User: The target is a KTSC domain-containing protein from Bacillota.

Target sequence: MGGTAMKKSIDGKVINMDFVEGKTLSTVGYDDESKVLAIEFTRGPVHVYNEVPKNVFDELLKAPSPDVYFDEKIRYVYKNRRVW

Starting minibinder: SREEEILRKERVLKRVFKEAKKSPKPVKEIKKKLVKEAEGLGLPDLKKVIKAIKDPKEFRQFVKYMVKRLAYADTAEDFLNLMATVREMAMNAN

Co-folded model of the target and the binder:
């Protein structure tokens, strides 16, 4: 749910962050123009993942376990960096 | 000390958000109590965020989020980083 209270500025762009029901993942956001997936981990760090297809973001939001989906489909697939 | 005061605020927030998560009370009552706690701790950004979230389902998600983030905030620095996130939320609230 990307309410106005859950926006983050990342690389000069404002990305809407949705709450997720993960233990290690807490919020996720996606910028369709740049294909960047943003993940806020429960411990606080925020990472951006490059060249992520929109359907991967949609599947992450629908996953029964966002943590499992991330570990299996995202973590080792896409280039990433810590931004926060 | 400043660090002791920061950790005291963290301990209070950990307790009150855990209580809010398990409370059977209506969201309006939970919000009112959390607003009072944030005010008493001198956390105006947190007070602003709590007040800005109008949808009851979104508010419950926020409470769960805070419980998770606070559970992993082991140091004063971790807590201050969480408060920086809350400040950003407050700046984006209308």
């Amino acid at each position: 749910m990307g309410g106005t209270a859950m926006k983050k500025s990342i690389d000069g762009k404002v990305i809407n962050m949705d709450f997720v029901e993960g233990k290690t993942l807490s919020t996720v956001g996606y910028d369709d123009e740049s294909k960047v997936l943003a993940i806020e981990f429960t411990r606080g760090p925020v990472h951006v993942y490059n060249e992520v297809p929109k359907n991967v973001f949609d599947e992450l939001l629908k996953a029964p376990s966002p943590d499992v989906y991330f570990d299996e489909k995202i973590r080792y697939v896409y280039k990433n960096r810590r931004v926060w | 000390s400043r660090e002791e005061e920061i950790l005291r605020k963290e301990r209070v927030l950990k307790r009150v958000f855990k209580e809010a998560k398990k409370s059977p009370k209506p969201v309006k009552e939970i919000k009112k109590k959390l607003v009072k706690e944030a005010e008493g701790l001198g956390l105006p950004d947190l007070k602003k965020v709590i007040k800005a979230i109008k949808d009851p389902k979104e508010f419950r998600q926020f409470v769960k989020y805070m419980v998770k983030r606070l559970a992993y905030a082991d140091t004063a620095e971790d807590f201050l980083n969480l408060m920086a996130t809350v400040r950003e939320m407050a700046m984006n609230a209308n």

Advisor: All structures and binding changes here come from computation, not measurement.

User: The first candidate is N92Y. The binder's Asn92, in helix 5, rests against the target's Lys7 and hydrogen-bonds to its backbone. Is predicted binding enhanced?

Advisor: Yes, enhanced. Tyr92 gives up the hydrogen bond but touches both Lys7 and Val14 on the target, so the ring probably helps by covering more surface. This becomes the best design so far.

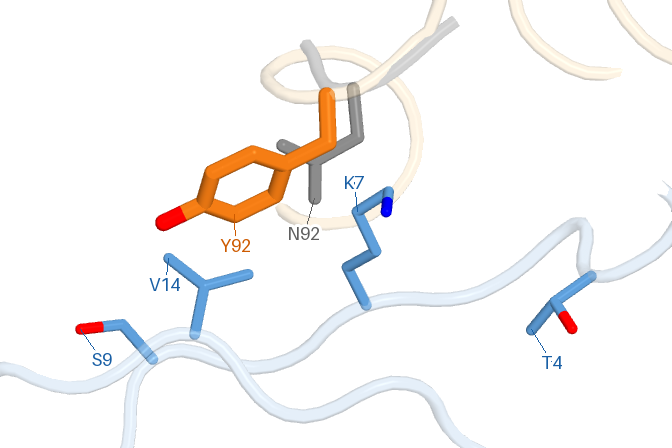
N92Y, with the old side chain gray, the new one orange, and target residues including Lys7 and Val14 blue. Only one of the repeated predictions is pictured each time, with dashes for its possible hydrogen bonds; the discussion ignores those that don't recur across predictions.

User: In the same helix, Ala84 grazes the target's Trp84, while Glu88 forms a salt bridge with its Lys8 and a hydrogen bond to its Ser9 backbone. Is adding A84L/E88A bad news for predicted binding?

Advisor: Yes, it's bad news. Leu84 settles against Trp84, but Ala88 has no lasting target contact. The lost polar bonds may outweigh the added packing. Neither replacement is kept.

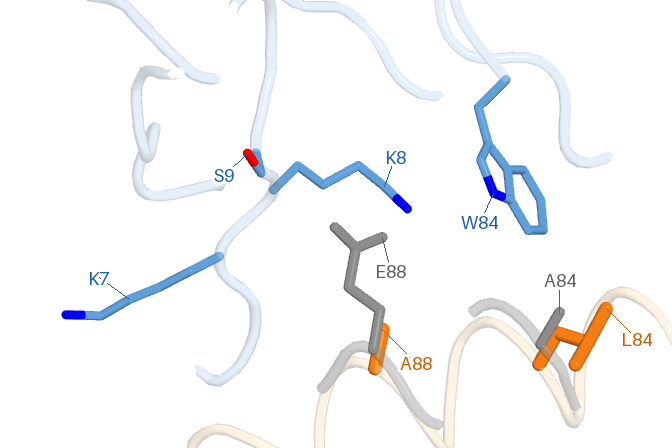
A84L/E88A near target Lys8, Ser9 and Trp84.

User: T85I/E88D shortens that glutamate and replaces nearby Thr85, which brushes the target's Lys8, Glu40 and Trp84. Is modelled binding up, down, or flat?

Advisor: Down sharply, so both are dropped. Ile85 and Asp88 only skim the target, and the binder's Lys68 loses its hydrogen bond to target Ser26. Aspartate keeps the charge but seems too short to bridge to Lys8, though Ile85 may share the blame.

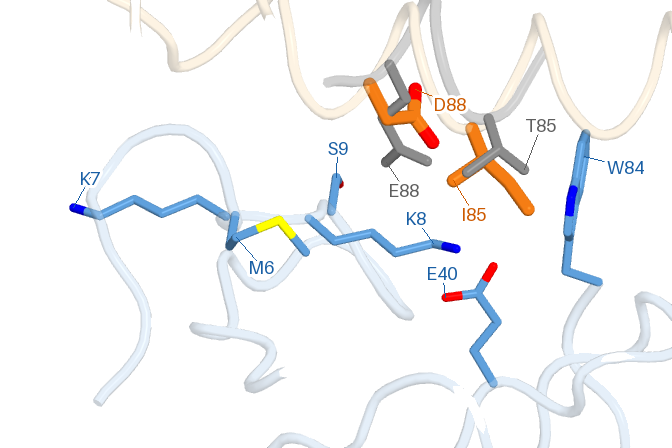
T85I/E88D near target Lys8, Glu40 and Trp84.

User: Lys68, in helix 4, hydrogen-bonds to the target's Ser26 and the backbone of Val20, Gly22 and Leu25, and touches Thr42. Does K68M/Y92W, which also enlarges the ring beside target Lys7, enhance computed binding?

Advisor: No, it is diminished, and the candidate is set aside. Trp92 keeps the ring's contacts and bonds to the Lys7 backbone, but Met68 merely lies against target Lys23. Losing lysine's amino group, a good donor to backbone carbonyls, is the likelier cost.

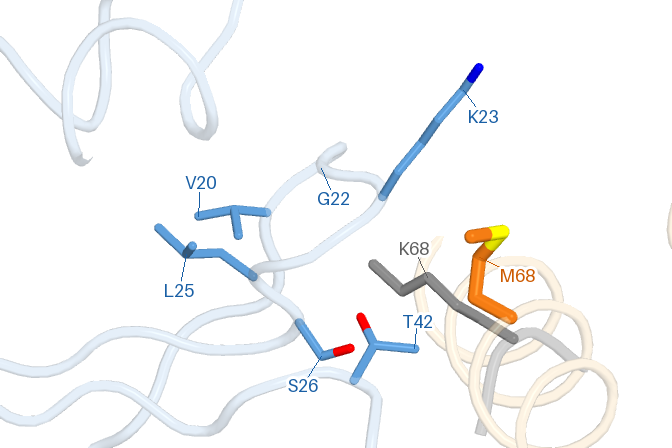
K68M amid target Val20, Gly22, Lys23 and Leu25.

User: Also in helix 4, Glu58 touches the target's Gly3 and Phe19 and bonds to its Thr4 backbone, while Tyr72 meets its Thr42 and Arg43. Is E58L/Y72A bad news for predicted binding?

Advisor: No, it's good news, and both join N92Y in the best design so far. Each keeps its packing partners, although the Thr4 bond goes. Elsewhere, Thr85 gains target Met6 and Tyr92 leaves Val14. Leucine may suit the nonpolar Phe19 better than a charge does, but either replacement could be responsible.

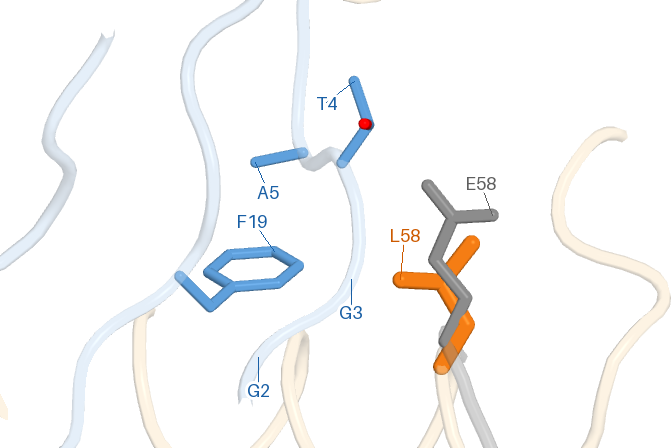
E58L beside target Gly3, Thr4 and Phe19.

User: Arg69, in helix 4, forms a salt bridge with the target's Glu40 and lies against its Thr42, bonding to the backbone there. Up, down, or flat: expected binding after R69L?

Advisor: Far down, so arginine stays. Leu69 still touches Thr42 but makes neither polar bond, and the binder's Ala72 loses its contacts. Arginine's long, charged side chain appears to anchor this end of the helix.

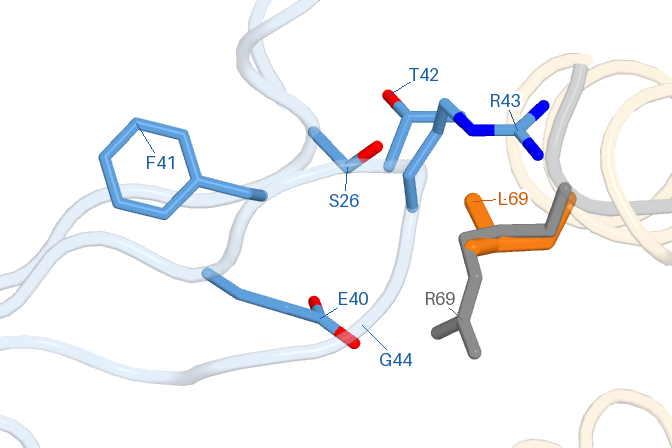
R69L near target Glu40, Thr42 and Arg43.

User: F62I/K68I replaces helix 4's Phe62, which leans on target Phe19, and the backbone-bonding lysine. Is modelled binding enhanced?

Advisor: No, diminished, and neither is kept. Ile62 still meets Phe19, but the binder's Leu58 loses it, and Ile68 retains only target Thr42. The missing hydrogen bonds and looser packing could both matter.

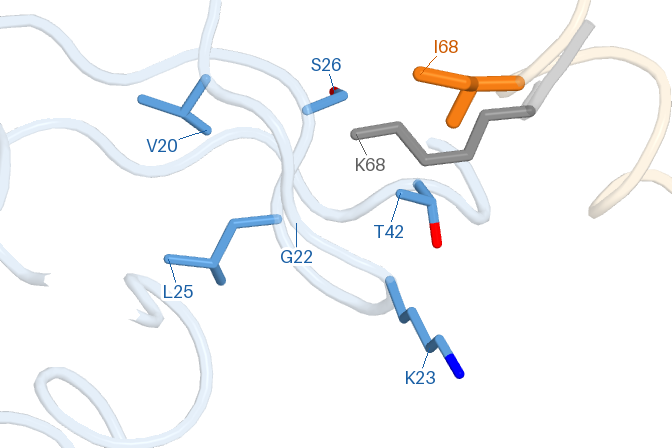
K68I with target Val20, Gly22, Leu25 and Thr42.

User: Leu58 sits against the target's Gly3 and Phe19, and Glu88 still pairs with its Lys8. Is L58I/E88N bad news for computed affinity?

Advisor: Yes, it's bad news, so both are discarded. Ile58 hardly reaches Phe19, and neutral Asn88 cannot form the salt bridge. Either loss might explain the decline.

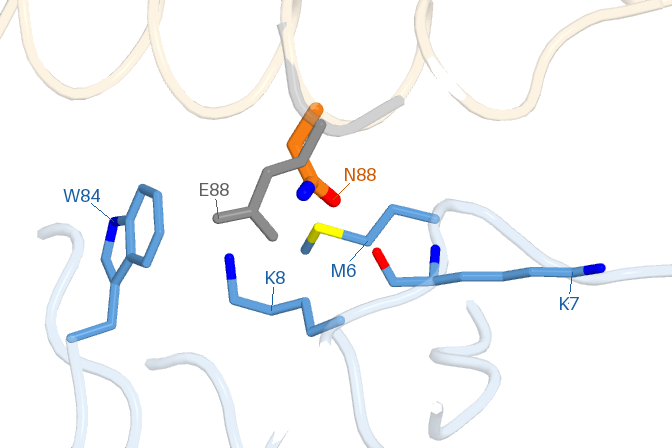
E88N near target Lys7, Lys8 and Trp84.

User: L58F puts a ring in place of that leucine beside target Phe19. Is predicted binding up, down, or flat?

Advisor: Flat, so leucine stays. Phe58 touches the target's Met1, Thr4 and Phe19, while helix 5 gains some contacts and loses others. Either hydrophobic side chain seems to serve here.

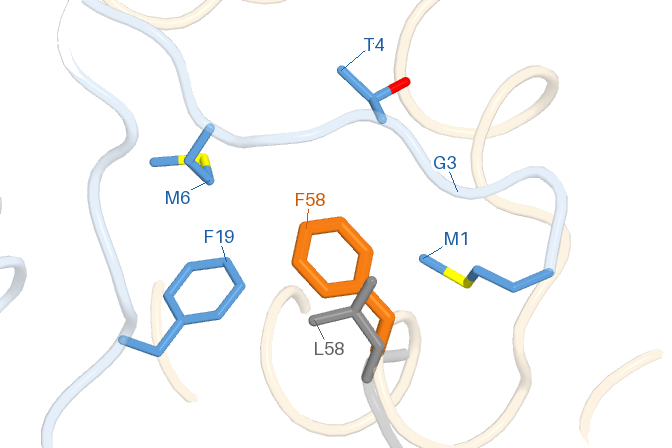
L58F beside target Met1, Thr4 and Phe19.

User: R69Q/E88A replaces the binder's partners for target Glu40 and Lys8. Is expected binding enhanced?

Advisor: No, greatly diminished, and the candidate is dropped. Gln69 touches target Thr42 and hydrogen-bonds to Ser26, while Ala88 just brushes Met6. A neutral hydrogen bond apparently cannot make up for the lost salt bridges.

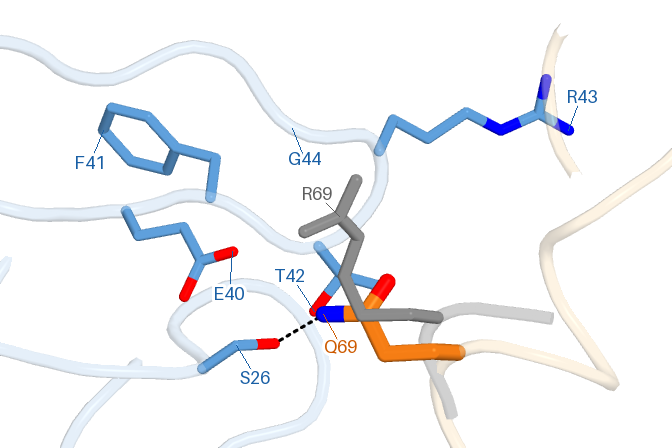
R69Q near target Ser26, Glu40 and Thr42.

User: The binder's Val35, in helix 2, and Glu77, in helix 5, have no consistent contact with the target. Is V35A/E77S bad news for modelled binding?

Advisor: No, it's good news, and both enter the best design so far. Neither new residue engages the target, whose Trp84 now meets the binder's Glu88 instead of Ala84. The contacts don't explain the gain.

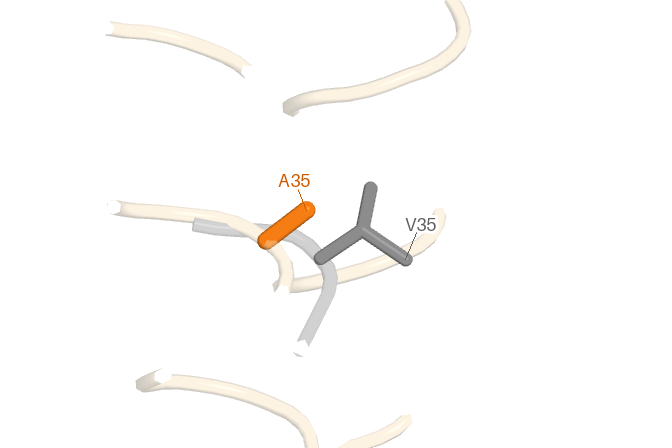
V35A, with no target residue near enough to draw.

User: F62Y/K68L revisits the binder's contacts with target Phe19 and the backbone around Gly22. Up, down, or flat for computed binding?

Advisor: Down steeply, so neither is kept. Tyr62 stays against Phe19, but Leu68 only grazes target Gly22 and Thr42. The lysine's lost hydrogen bonds are again a likely cause, though the added hydroxyl may also hurt.

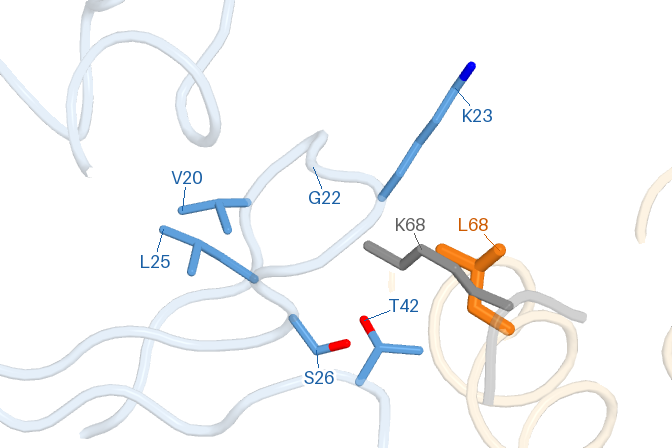
K68L with target Val20, Gly22, Leu25 and Thr42.

User: Pro24 lies in a binder loop, clear of the target. Does P24K enhance predicted binding?

Advisor: No, it is essentially unaltered, plausibly because Lys24 also stays clear. Proline is retained.

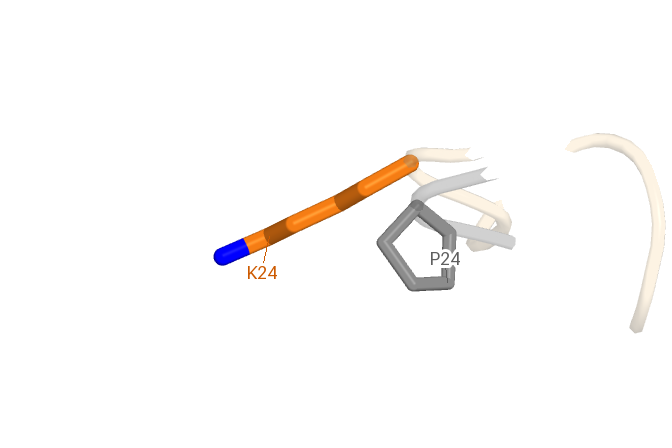
P24K, with no target residue close enough to show.

User: L58F/R69D replaces the leucine against target Phe19 and the arginine paired with target Glu40. Is that bad news for expected binding?

Advisor: Yes, very bad news, and it is discarded. No reliable arrangement of the complex emerges, so the new contacts are unknown. Since L58F alone changes little, the likely cause is Asp69, which would put a negative charge near Glu40.

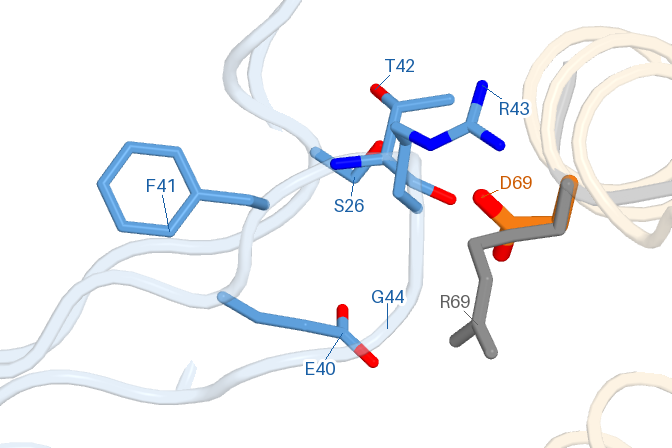
R69D laid onto the earlier design's pose, near target Glu40 and Thr42.

User: K68N/A72Q replaces the backbone-bonding lysine and the alanine against target Thr42 and Arg43. Is modelled binding up, down, or flat?

Advisor: Down, so neither carries forward. Gln72 adds a hydrogen bond to Arg43, but Asn68 scarcely meets target Gly22 and Thr42. Asparagine can donate hydrogen bonds, yet probably lacks the reach or charge needed here.

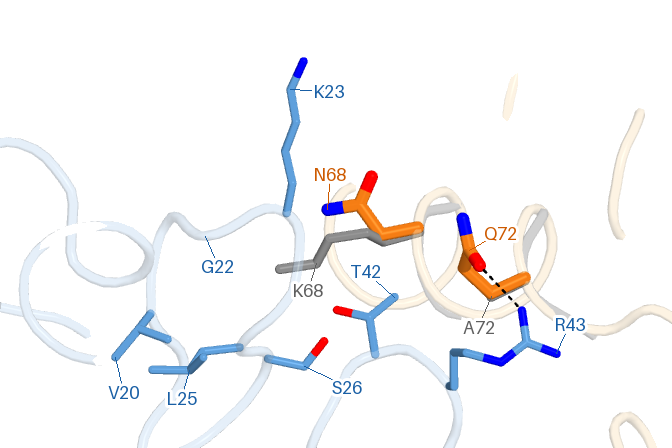
K68N/A72Q near target Gly22, Thr42 and Arg43.

User: Gln61, in helix 4, bonds to the target's Gly3 backbone and touches its Phe19. Is Q61L bad news for predicted binding?

Advisor: No, neither good nor bad. Leu61 lies against target Phe19 and Glu21, perhaps offsetting the lost bond with packing. Glutamine stays.

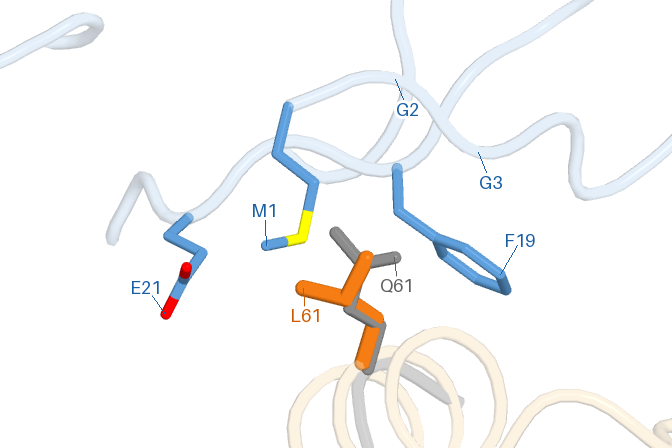
Q61L beside target Gly3, Phe19 and Glu21.

User: Which design is best overall?

Advisor: The one carrying V35A/E58L/Y72A/E77S/N92Y. It is predicted to bind far better than the start, with a confidently modelled interface.

Final sequence: SREEEILRKERVLKRVFKEAKKSPKPVKEIKKKLAKEAEGLGLPDLKKVIKAIKDPKLFRQFVKYMVKRLAAADTASDFLNLMATVREMAMYAN

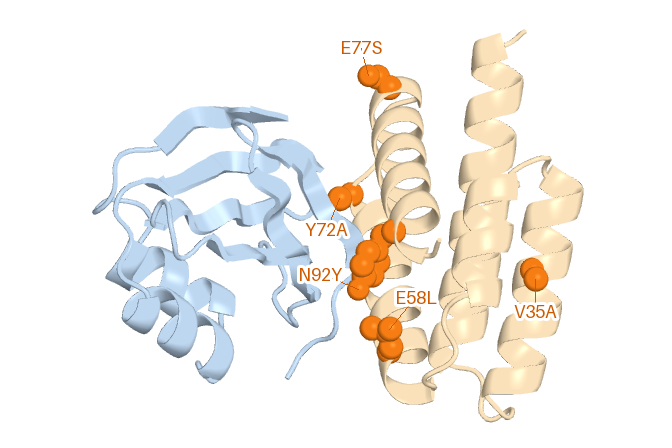
The final complex, with the target pale blue, the binder pale orange and the changed side chains as orange spheres.

User: What does this target want from a binder?

Advisor: The predictions favor long, charged side chains on the binder: Arg69 for target Glu40, Lys68 for the backbone of target Val20, Gly22 and Leu25, and Glu88 for target Lys8. Every candidate that shortens, neutralizes or reverses one fares worse, even with new contacts, so such replacements are best avoided. Only Arg69 is changed alone, making its case the firmest.

They also favor an aromatic at binder position 92, beside target Lys7. Around target Phe19, leucine or phenylalanine serves at 58, and glutamine or leucine at 61, alongside Phe62. Alanine suffices at 72. The binder's Tyr65, against target Phe19 and Glu40, and Lys64, paired with target Glu21, also line the interface, but neither is varied, so their importance is untested.